The starting design is a 91-residue helical minibinder modelled against the gamma subunit of a bacterial NADH-dependent phenylglyoxylate dehydrogenase. Every structure here, and every gain, loss or lack of change, is a computational estimate rather than a measurement.

Target sequence: MSVNNMNKAKRITIAGFGGQGVMMIGQMLAYAGNEADLNSLWFPSYGPETRGGTANCSVTLSPTLINSPVFSKADTLIIMNKPSLTKFWDKIIVNGTLLYNSSLITEPVVRNDCQVYGIPVVDLALELGNVKVANMIILGAYLYLNPDFNDEIIKKVLEKILGEDKQHLVDINIKAIQLGKDYIAKLVK

Starting binder sequence: DKETEEFIEKNIKRFEKNPELAKKKRREYFKDGNPKAWFEFVFDQFKKNEERFIKFAYEVMKVVSSLSEETKELIVAAFYVLYLEIKKKNQ

A model of the two together, with the target as the first chain:
């Protein structure tokens, strides 16, 4: 059972297009919370008809019981496309964190009320030779800023989510997570 | 929310009388893989604590109260079948 230092809830909104792996980011965080014996909830904000449009989900990680799967403002927004940036622009707390896909959102994103980081996740995924791991790159950036989970937990959760048929993808996804950590570490120095 | 509680109770009574109906509705709901993955997470989160599971299910139904009656019925069916699975595991 891992020991964690979380002393208050962390609320994360992840949003983008369907197919950008938004739900997998949420699953990774929620299952990591479970593995660390946190109270964790994951709530996809789609109905059955959210295919092809925007997709979003909410994750709450907390040392205490969580009474609701939803919240009005996040501590961290993870934004994969321009329409989601517009939709969730005001859904972040003062002094929260905005992580966004700067491969698709190319204009400067400037605001003085929170920390803003552009991560060129598609460009970085292409450097790894697999565009499908862009979602894990931005997850890596999140995990650097929020070091609540060790690498062993993240690997175990990744193995669980990928499943028996996709274990061959574990290594590239771990590499993608590390690339995201390395990238944001340079931004904050 | 009395309307949400009444909806849940009505459908739970229906499914208690006919558990196979709930299983059929869950299969229908799970044809789209996203609901199945989410309910698997819910099982993993709550499998050791039946009381917390029940409270969570009611909170979810409050949040989704604006969905169609048909969709809410599928969600209640999925929660009911999961509840039976949690009870069986805790025997």
């Amino acid at each position: 059972m891992s020991v964690n230092n979380m002393n208050k809830a962390k609320r994360i909104t992840i949003a983008g297009f369907g197919g950008q792996g938004v739900m997998m980011i949420g699953q990774m965080l929620a299952y990591a919370g479970n593995e660390a014996d946190l109270n964790s909830l994951w709530f996809p904000s789609y109905g059955p008809e959210t295919r092809g449009g925007t997709a979003n989900c909410s994750v709450t990680l907390s040392p205490t019981l969580i009474n609701s799967p939803v919240f009005s403002k996040a501590d961290t927004l993870i934004i994969m496309n321009k329409p989601s940036l517009t939709k969730f622009w005001d859904k972040i707390i003062v002094n929260g964190t905005l992580l966004y896909n700067s491969s698709l959102i190319t204009e400067p994103v400037v605001r003085n009320d929170c920390q803003v980081y552009g991560i060129p996740v598609v460009d970085l995924a292409l450097e790894l030779g697999n565009v499908k791991v862009a979602n894990m790159i931005i997850l890596g950036a999140y995990l650097y800023l929020n070091p609540d989970f060790n690498d062993e937990i993240i690997k175990k959760v990744l193995e669980k989510i990928l499943g028996e048929d996709k274990q061959h993808l574990v290594d590239i996804n771990i590499k993608a997570i590390q690339l995201g950590k390395d990238y944001i570490a340079k931004l904050v120095k | 929310d009395k309307e949400t509680e009444e909806f849940i109770e009505k459908n739970i009574k229906r499914f208690e009388k006919n558990p196979e109906l709930a299983k059929k509705k869950r299969r229908e709901y799970f044809k789209d893989g996203n609901p199945k993955a989410w309910f698997e997470f819910v099982f993993d989160q709550f499998k050791k604590n039946e009381e917390r599971f029940i409270k969570f299910a009611y909170e979810v139904m409050k949040v989704v109260s604006s969905l169609s009656e048909e969709t809410k019925e599928l969600i209640v069916a999925a929660f009911y079948v999961l509840y039976l699975e949690i009870k069986k595991k805790n025997q």

The binder's third helix lies along a target strand running from Ser40 to Pro44. Binder Trp38 hydrogen-bonds to the backbone of target Trp42 and rests against Trp42, Phe43 and Pro44, while binder Phe41 sits between that strand and a target helix. Binder Asp44 forms a salt bridge with target Lys160, Gln45 makes hydrogen bonds, and Phe46 meets target Leu41. From the fourth helix, Arg52, Phe56, Val60 and Val63 cover target Leu41, Phe43 and parts of the loop from Leu65 to Val70.

Each variant is compared with the baseline, the best design so far.

## Variant 1: Phe41 to Glu

Mutating binder Phe41 to Glu is predicted to weaken binding greatly. The phenyl ring nestles among target Ala30, Tyr31, Ser40, Leu41 and Trp42, whereas the glutamate variant cannot be placed reliably. Burying a charge in this largely nonpolar site is probably costly.

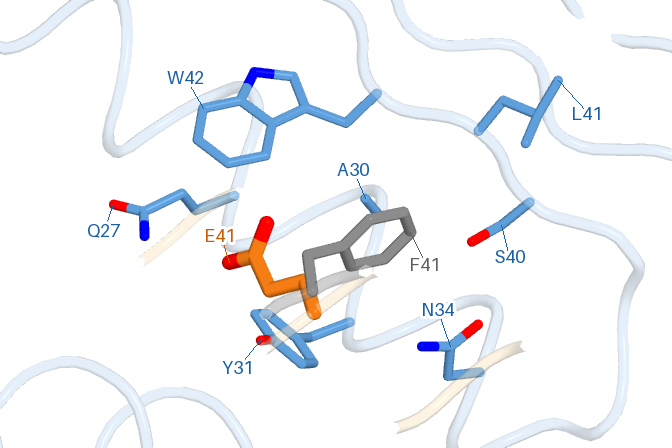
Phe41 to Glu, laid onto the earlier pose, with the old side chain gray, the new one orange and target residues including Ala30, Tyr31 and Trp42 blue. The close-ups each come from a single predicted structure, whose polar contacts are dashed; a bond that most other predictions lack is treated as absent in the text.

## Variant 2: Trp38 to Val

Changing binder Trp38 to Val is predicted to be neutral. Valine still touches target Trp42 and Pro44 but gives up Phe43 and the backbone hydrogen bond. New contacts may compensate: binder Asn34 reaches target Trp42, and binder Gln45 meets target Leu65 while Asp44 replaces it in bonding to target Asn34. The baseline keeps tryptophan.

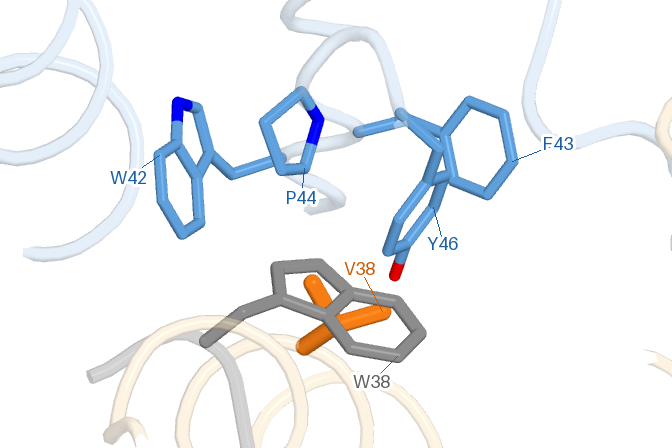
Trp38 to Val beside target Trp42, Phe43, Pro44 and Tyr46.

## Variant 3: Glu59 to Leu

Binder Glu59 to Leu leaves predicted binding about the same and is not kept. Glutamate only grazes target Asn67 and Pro69, and leucine only grazes Asn67, so little seems at stake in the exchange. A new contact between binder Tyr29 and target Pro48 brings no evident benefit.

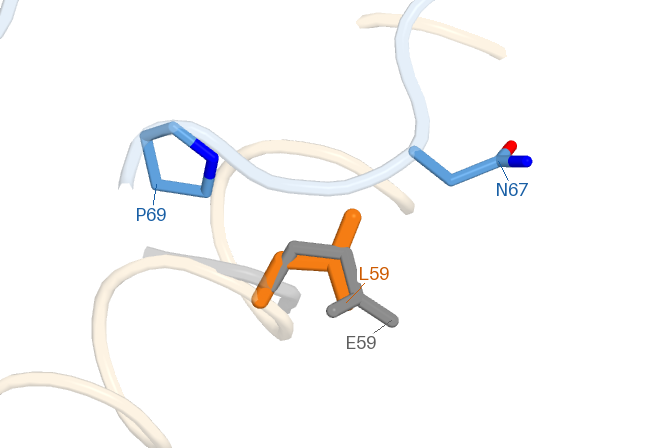
Glu59 to Leu near target Asn67 and Pro69.

## Variant 4: Gln45 to Val

Mutating binder Gln45 to Val is predicted to strengthen binding. Glutamine hydrogen-bonds to target Asn34 and the Ser40 backbone. Valine simply rests against that asparagine, and binder Glu59 now settles against target Asn67. Interface hydrogen bonds must repay the cost of removing water from polar groups, so a compact nonpolar side chain may be the better bargain here. This variant becomes the baseline.

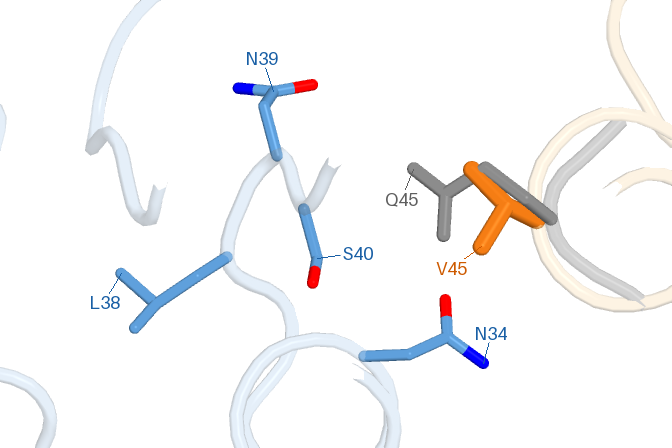
Gln45 to Val with target Asn34, Leu38, Asn39 and Ser40.

## Variant 5: Ala37 to Leu and Lys55 to Arg

With Ala37 to Leu and Lys55 to Arg, the design is a poorer predicted binder. Ala37 lightly brushes target Gln27 and Trp42, and leucine brushes only Trp42. Arginine loses lysine's faint contact with target Asn67. The packing just gained by binder Val45 and Glu59 also disappears, which may explain the decline, though neither mutation can be singled out. Both are dropped.

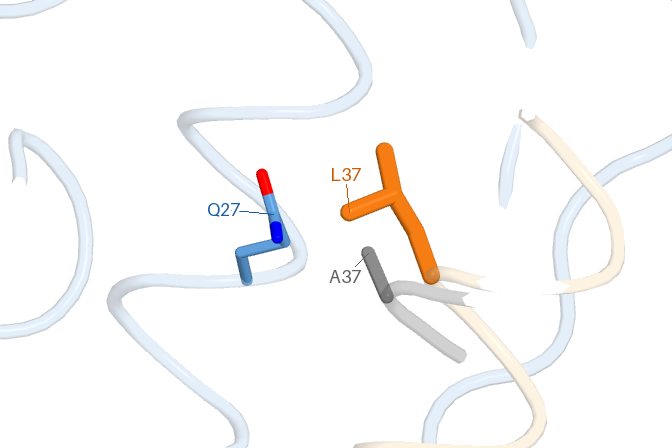
Ala37 to Leu near target Gln27.

## Variant 6: Leu67 to Phe

The predicted effect of binder Leu67 to Phe is neutral. This loop leucine has no consistent target partner, while phenylalanine reaches target Glu49. An added contact need not help, particularly between a nonpolar ring and a charged residue. Leucine stays.

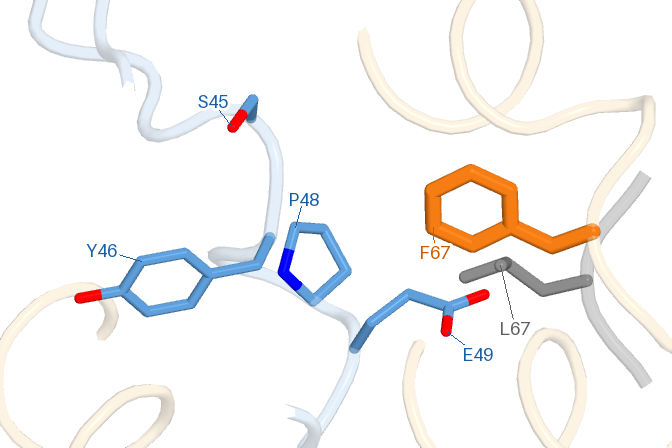
Leu67 to Phe with target Ser45, Tyr46, Pro48 and Glu49.

## Variant 7: Phe41 to Ile

Binder Phe41 to Ile is predicted to be strongly deleterious. The baseline's ring contacts target Ala30, Tyr31, Leu41 and Trp42, but with isoleucine no dependable bound arrangement emerges. Taken with the glutamate result, this suggests that hydrophobicity alone is insufficient and that the site favors the size and flat shape of phenylalanine, which is retained.

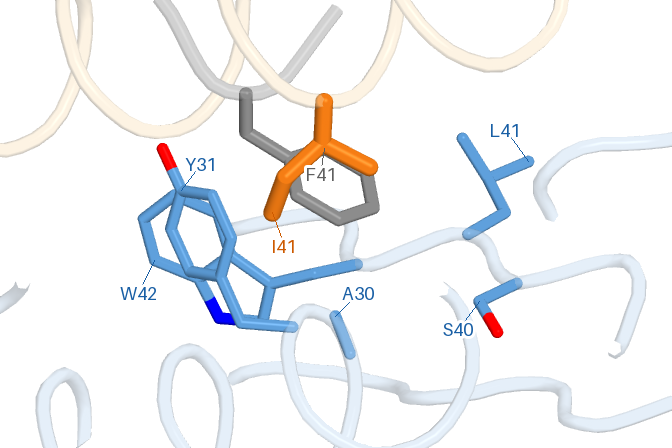
Phe41 to Ile among target Ala30, Tyr31, Ser40, Leu41 and Trp42.

## Variant 8: Glu59 to Lys

Changing binder Glu59 to Lys is predicted to diminish binding sharply. Lysine keeps the contact with target Asn67 and even adds a hydrogen bond to its backbone. However, binder Val45 leaves target Asn34, and binder Arg52 leaves target Leu65. Since leucine is tolerated in variant 3, the likelier problem is the added positive charge, perhaps repelling binder Lys55. Glutamate stays.

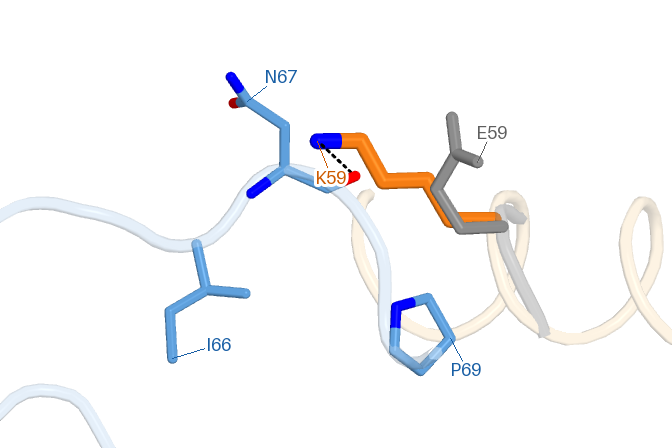
Glu59 to Lys beside target Ile66, Asn67 and Pro69.

## Variant 9: Phe46 to Asp and Arg52 to Glu

Together, binder Phe46 to Asp and Arg52 to Glu have a strongly negative predicted effect. The original side chains lie against target Leu41 and Leu65, respectively, and the variant's placement is uncertain. Carboxylates are poor partners for leucines, a plausible cause, but the two effects cannot be separated. The baseline stands.

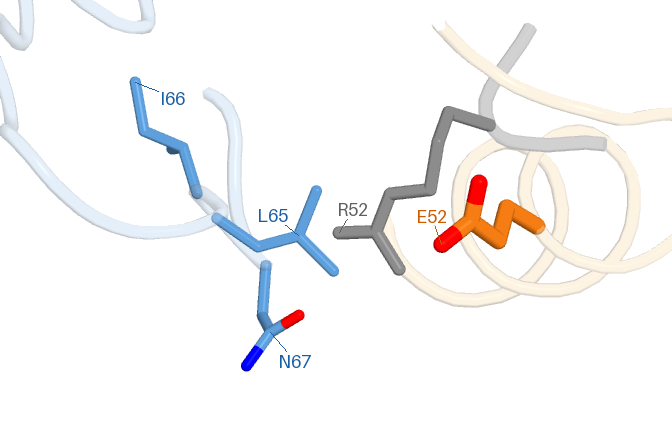
Arg52 to Glu with target Leu65, Ile66 and Asn67.

## Variant 10: Trp38 to Tyr

Mutating Trp38 to Tyr gives a much poorer predicted binder. Tyrosine preserves the hydrogen bond to the target Trp42 backbone and the packing against Trp42, Phe43 and Pro44, and it also reaches Gly47 and Pro48. These contacts do not explain the loss. Tryptophan remains.

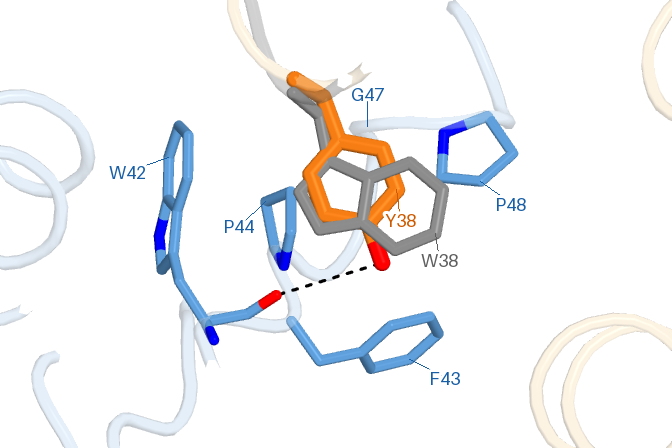
Trp38 to Tyr with target Trp42, Phe43, Pro44, Gly47 and Pro48.

## Variant 11: Thr71 to Ala

Binder Thr71 to Ala, in the fifth helix, is predicted to weaken binding and is set aside. Neither residue holds a persistent target contact in this comparison, so the interface offers no direct explanation. An effect on the binder's own shape is possible.

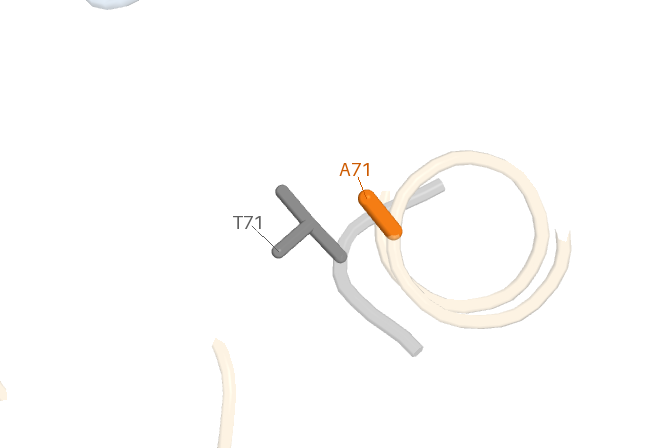
Thr71 to Ala, with no target residue near enough to be drawn.

## Variant 12: Phe56 to Ile

Changing binder Phe56 to Ile is predicted to be beneficial. Phenylalanine presses against target Leu41 and Pro69, whereas isoleucine only skims Leu41 and Ile66. The binder shifts, bringing its Val60 onto target Pro69 and taking its Val63 off target Phe43. The smaller side chain may let the helix seat more comfortably, despite making less contact itself. Ile56 joins Val45 in the baseline.

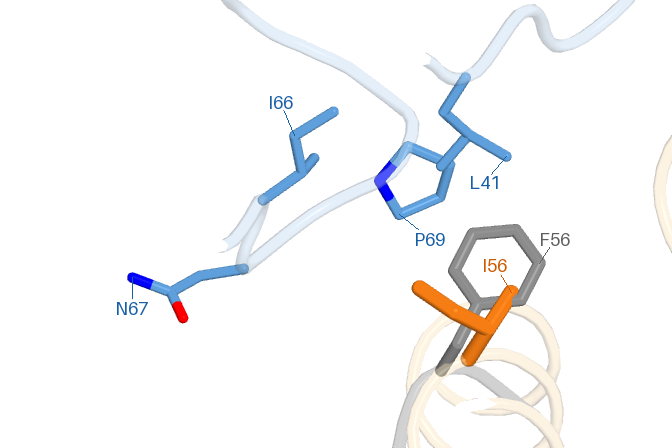
Phe56 to Ile among target Leu41, Ile66, Asn67 and Pro69.

## Variant 13: Trp38 to Phe

Binder Trp38 to Phe is predicted to weaken binding markedly and is not adopted. Phenylalanine still covers target Trp42, Phe43 and Pro44, and binder Phe46 gains contact with target Leu41, but the new ring cannot hydrogen-bond to the Trp42 backbone. That loss is an incomplete explanation: on earlier baselines, valine loses the bond harmlessly while tyrosine keeps it and fares badly.

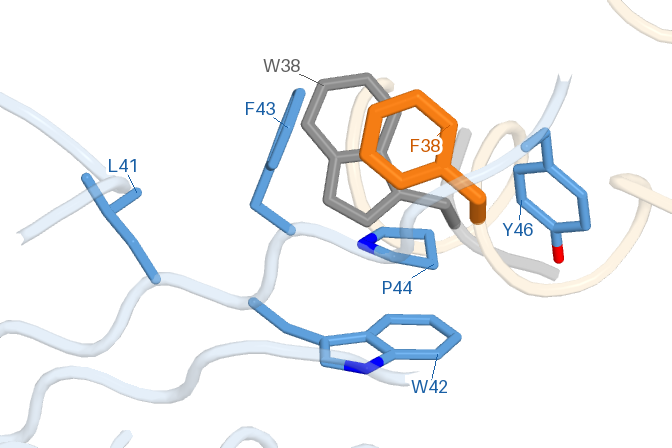
Trp38 to Phe with target Leu41, Trp42, Phe43, Pro44 and Tyr46.

## Variant 14: Asn34 to Ile and Arg52 to Ile

Pairing binder Asn34 to Ile with Arg52 to Ile is predicted to be highly deleterious. In the baseline, the asparagine only grazes target Met23 and Trp42, and the arginine grazes target Leu65. The variant has no trustworthy docked position, and such light contacts do not show why. Both variants that replace Arg52 fare badly, but each carries a second mutation. Neither change is kept.

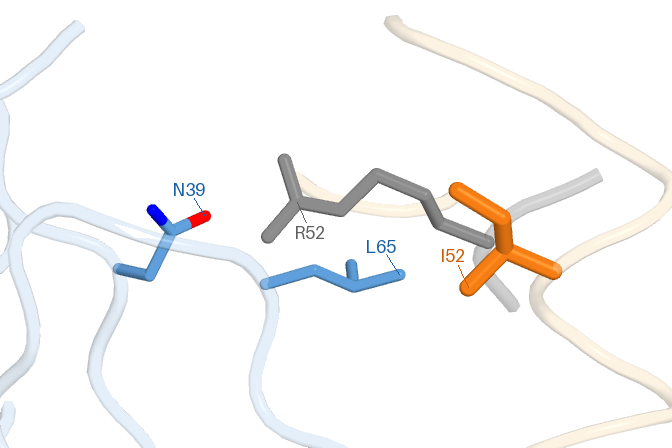
Arg52 to Ile, laid onto the earlier pose, near target Asn39 and Leu65.

## Variant 15: Tyr29 to Leu and Pro35 to Met

The combination of binder Tyr29 to Leu and Pro35 to Met is predicted to boost binding. Leucine sits against target Tyr46, which the tyrosine hardly reaches. Methionine spans target Pro44 and Tyr46, where proline has no lasting contact. Binder Asp32 also meets target Tyr46, and binder Asn34 meets target Met23 and Pro44. Broader nonpolar packing probably accounts for the gain, though the credit belongs to the pair. Both enter the baseline.

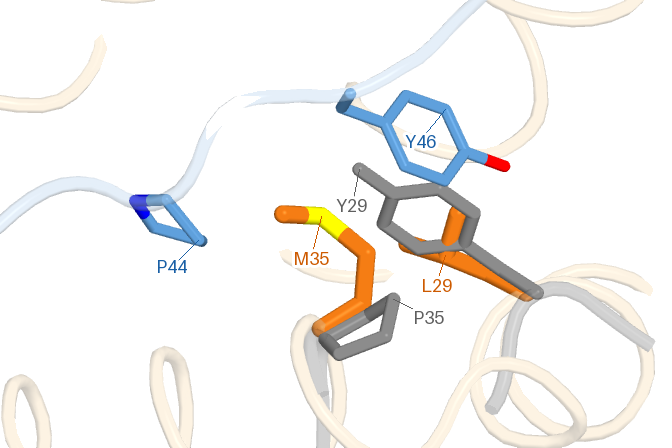
Pro35 to Met and Tyr29 to Leu beside target Pro44 and Tyr46.

## Variant 16: Met35 to Glu and Glu59 to Leu

The predicted effect of binder Met35 to Glu with Glu59 to Leu is strongly negative. Position 35 keeps target Tyr46 but loses Pro44. Binder Leu29 and Asp32 also release Tyr46, and binder Asn34 releases Pro44. Position 59 touches target Asn67 either way, and leucine there is neutral on an earlier baseline, so the charge at 35 is the likelier, though unproven, cause. Both mutations are discarded.

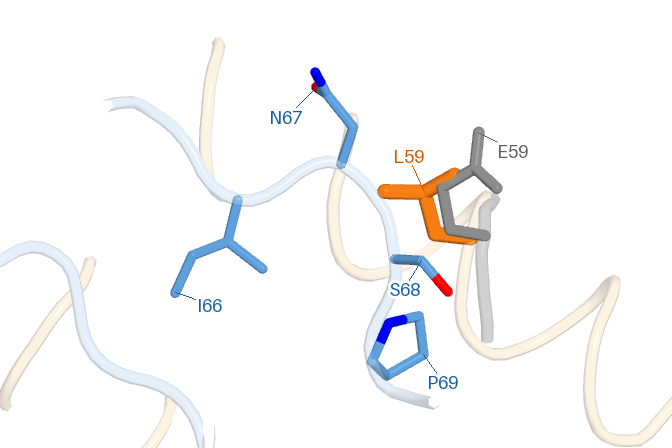
Glu59 to Leu with target Ile66, Asn67, Ser68 and Pro69.

## Variant 17: Trp38 to Tyr

On the current baseline, binder Trp38 to Tyr is predicted to be neutral. Tyrosine keeps the packing against target Trp42, Phe43 and Pro44 without the backbone hydrogen bond. Binder Arg52 gains a hydrogen bond to target Asn39 and Ile56 reaches target Asn67, while Val60 leaves target Pro69. The contrast with variant 10 suggests that a mutation's effect depends on the surrounding design. Tryptophan is retained.

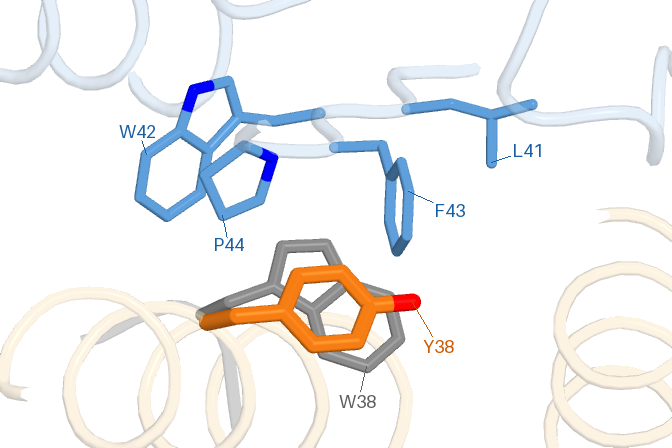
Trp38 to Tyr beside target Leu41, Trp42, Phe43 and Pro44.

## Variant 18: Val63 to Trp and Leu67 to Trp

Binder Val63 to Trp with Leu67 to Trp is predicted to diminish binding. Position 63 keeps target Val70 but loses Pro69. Position 67 keeps target Tyr46 and trades Pro48 for Phe43 and Glu49, while binder Ser68 and Thr71 gain hydrogen bonds to Glu49. Accommodating two bulky rings may cost more than these contacts return. The pair is not carried forward.

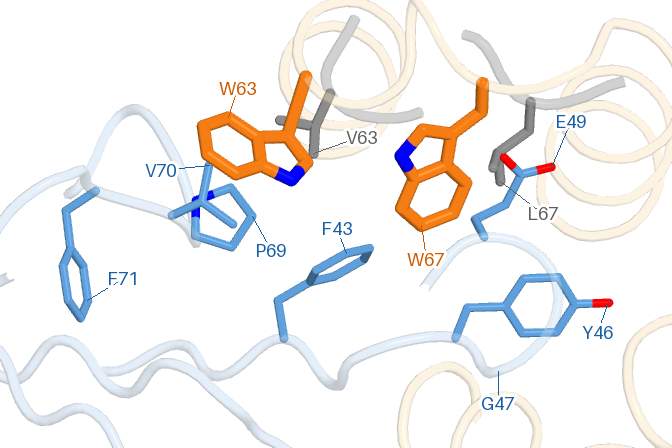
Leu67 to Trp and Val63 to Trp with target residues including Phe43, Tyr46, Glu49, Pro69 and Val70.

## The final design

The best design overall is variant 15, which carries Tyr29 to Leu, Pro35 to Met, Gln45 to Val and Phe56 to Ile. It is a far better predicted binder than the start, and its interface is modelled with confidence.

Final binder sequence: DKETEEFIEKNIKRFEKNPELAKKKRRELFKDGNMKAWFEFVFDVFKKNEERFIKIAYEVMKVVSSLSEETKELIVAAFYVLYLEIKKKNQ

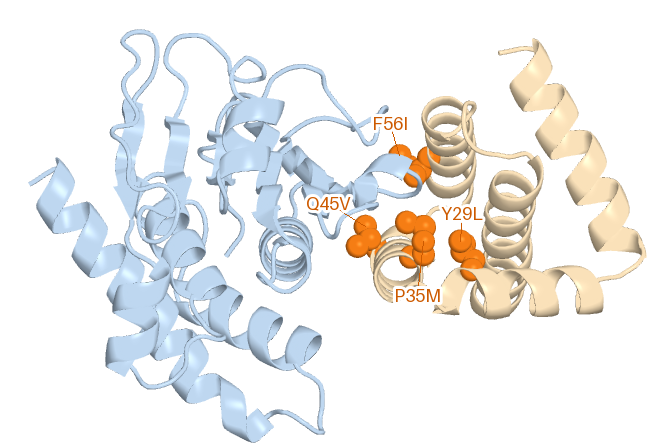
The whole final complex, with the target pale blue, the binder pale orange and the side chains that differ from the start as orange spheres.

The predictions favor a binder centred on the target strand from Ser40 to Pro44. Binder position 41 is best left as phenylalanine, wedged between that strand and target Ala30 and Tyr31. Tryptophan is the safest choice at 38, where replacements range from neutral to much worse.

Around this core, the predictions favor aliphatic side chains: valine at 45 against target Asn34, isoleucine at 56 against target Leu41, and leucine at 29 together with methionine at 35 around target Tyr46 and Pro44. The final model also retains binder Asp44 paired with target Lys160, and binder Arg52, Glu59, Val60 and Val63 along the target's Leu65 to Val70 loop, although their individual contributions are less certain.

The predictions argue against replacing binder Phe41, placing lysine at 59 or trimming Thr71 to alanine. More tentatively, because the mutations come in pairs, they disfavor acidic residues at 35 and 46, replacing Arg52, and adding bulk at 37 and 55 or at 63 and 67. Extra contacts alone do not ensure better predicted binding, so each side chain is best judged by how the whole binder sits with it in place.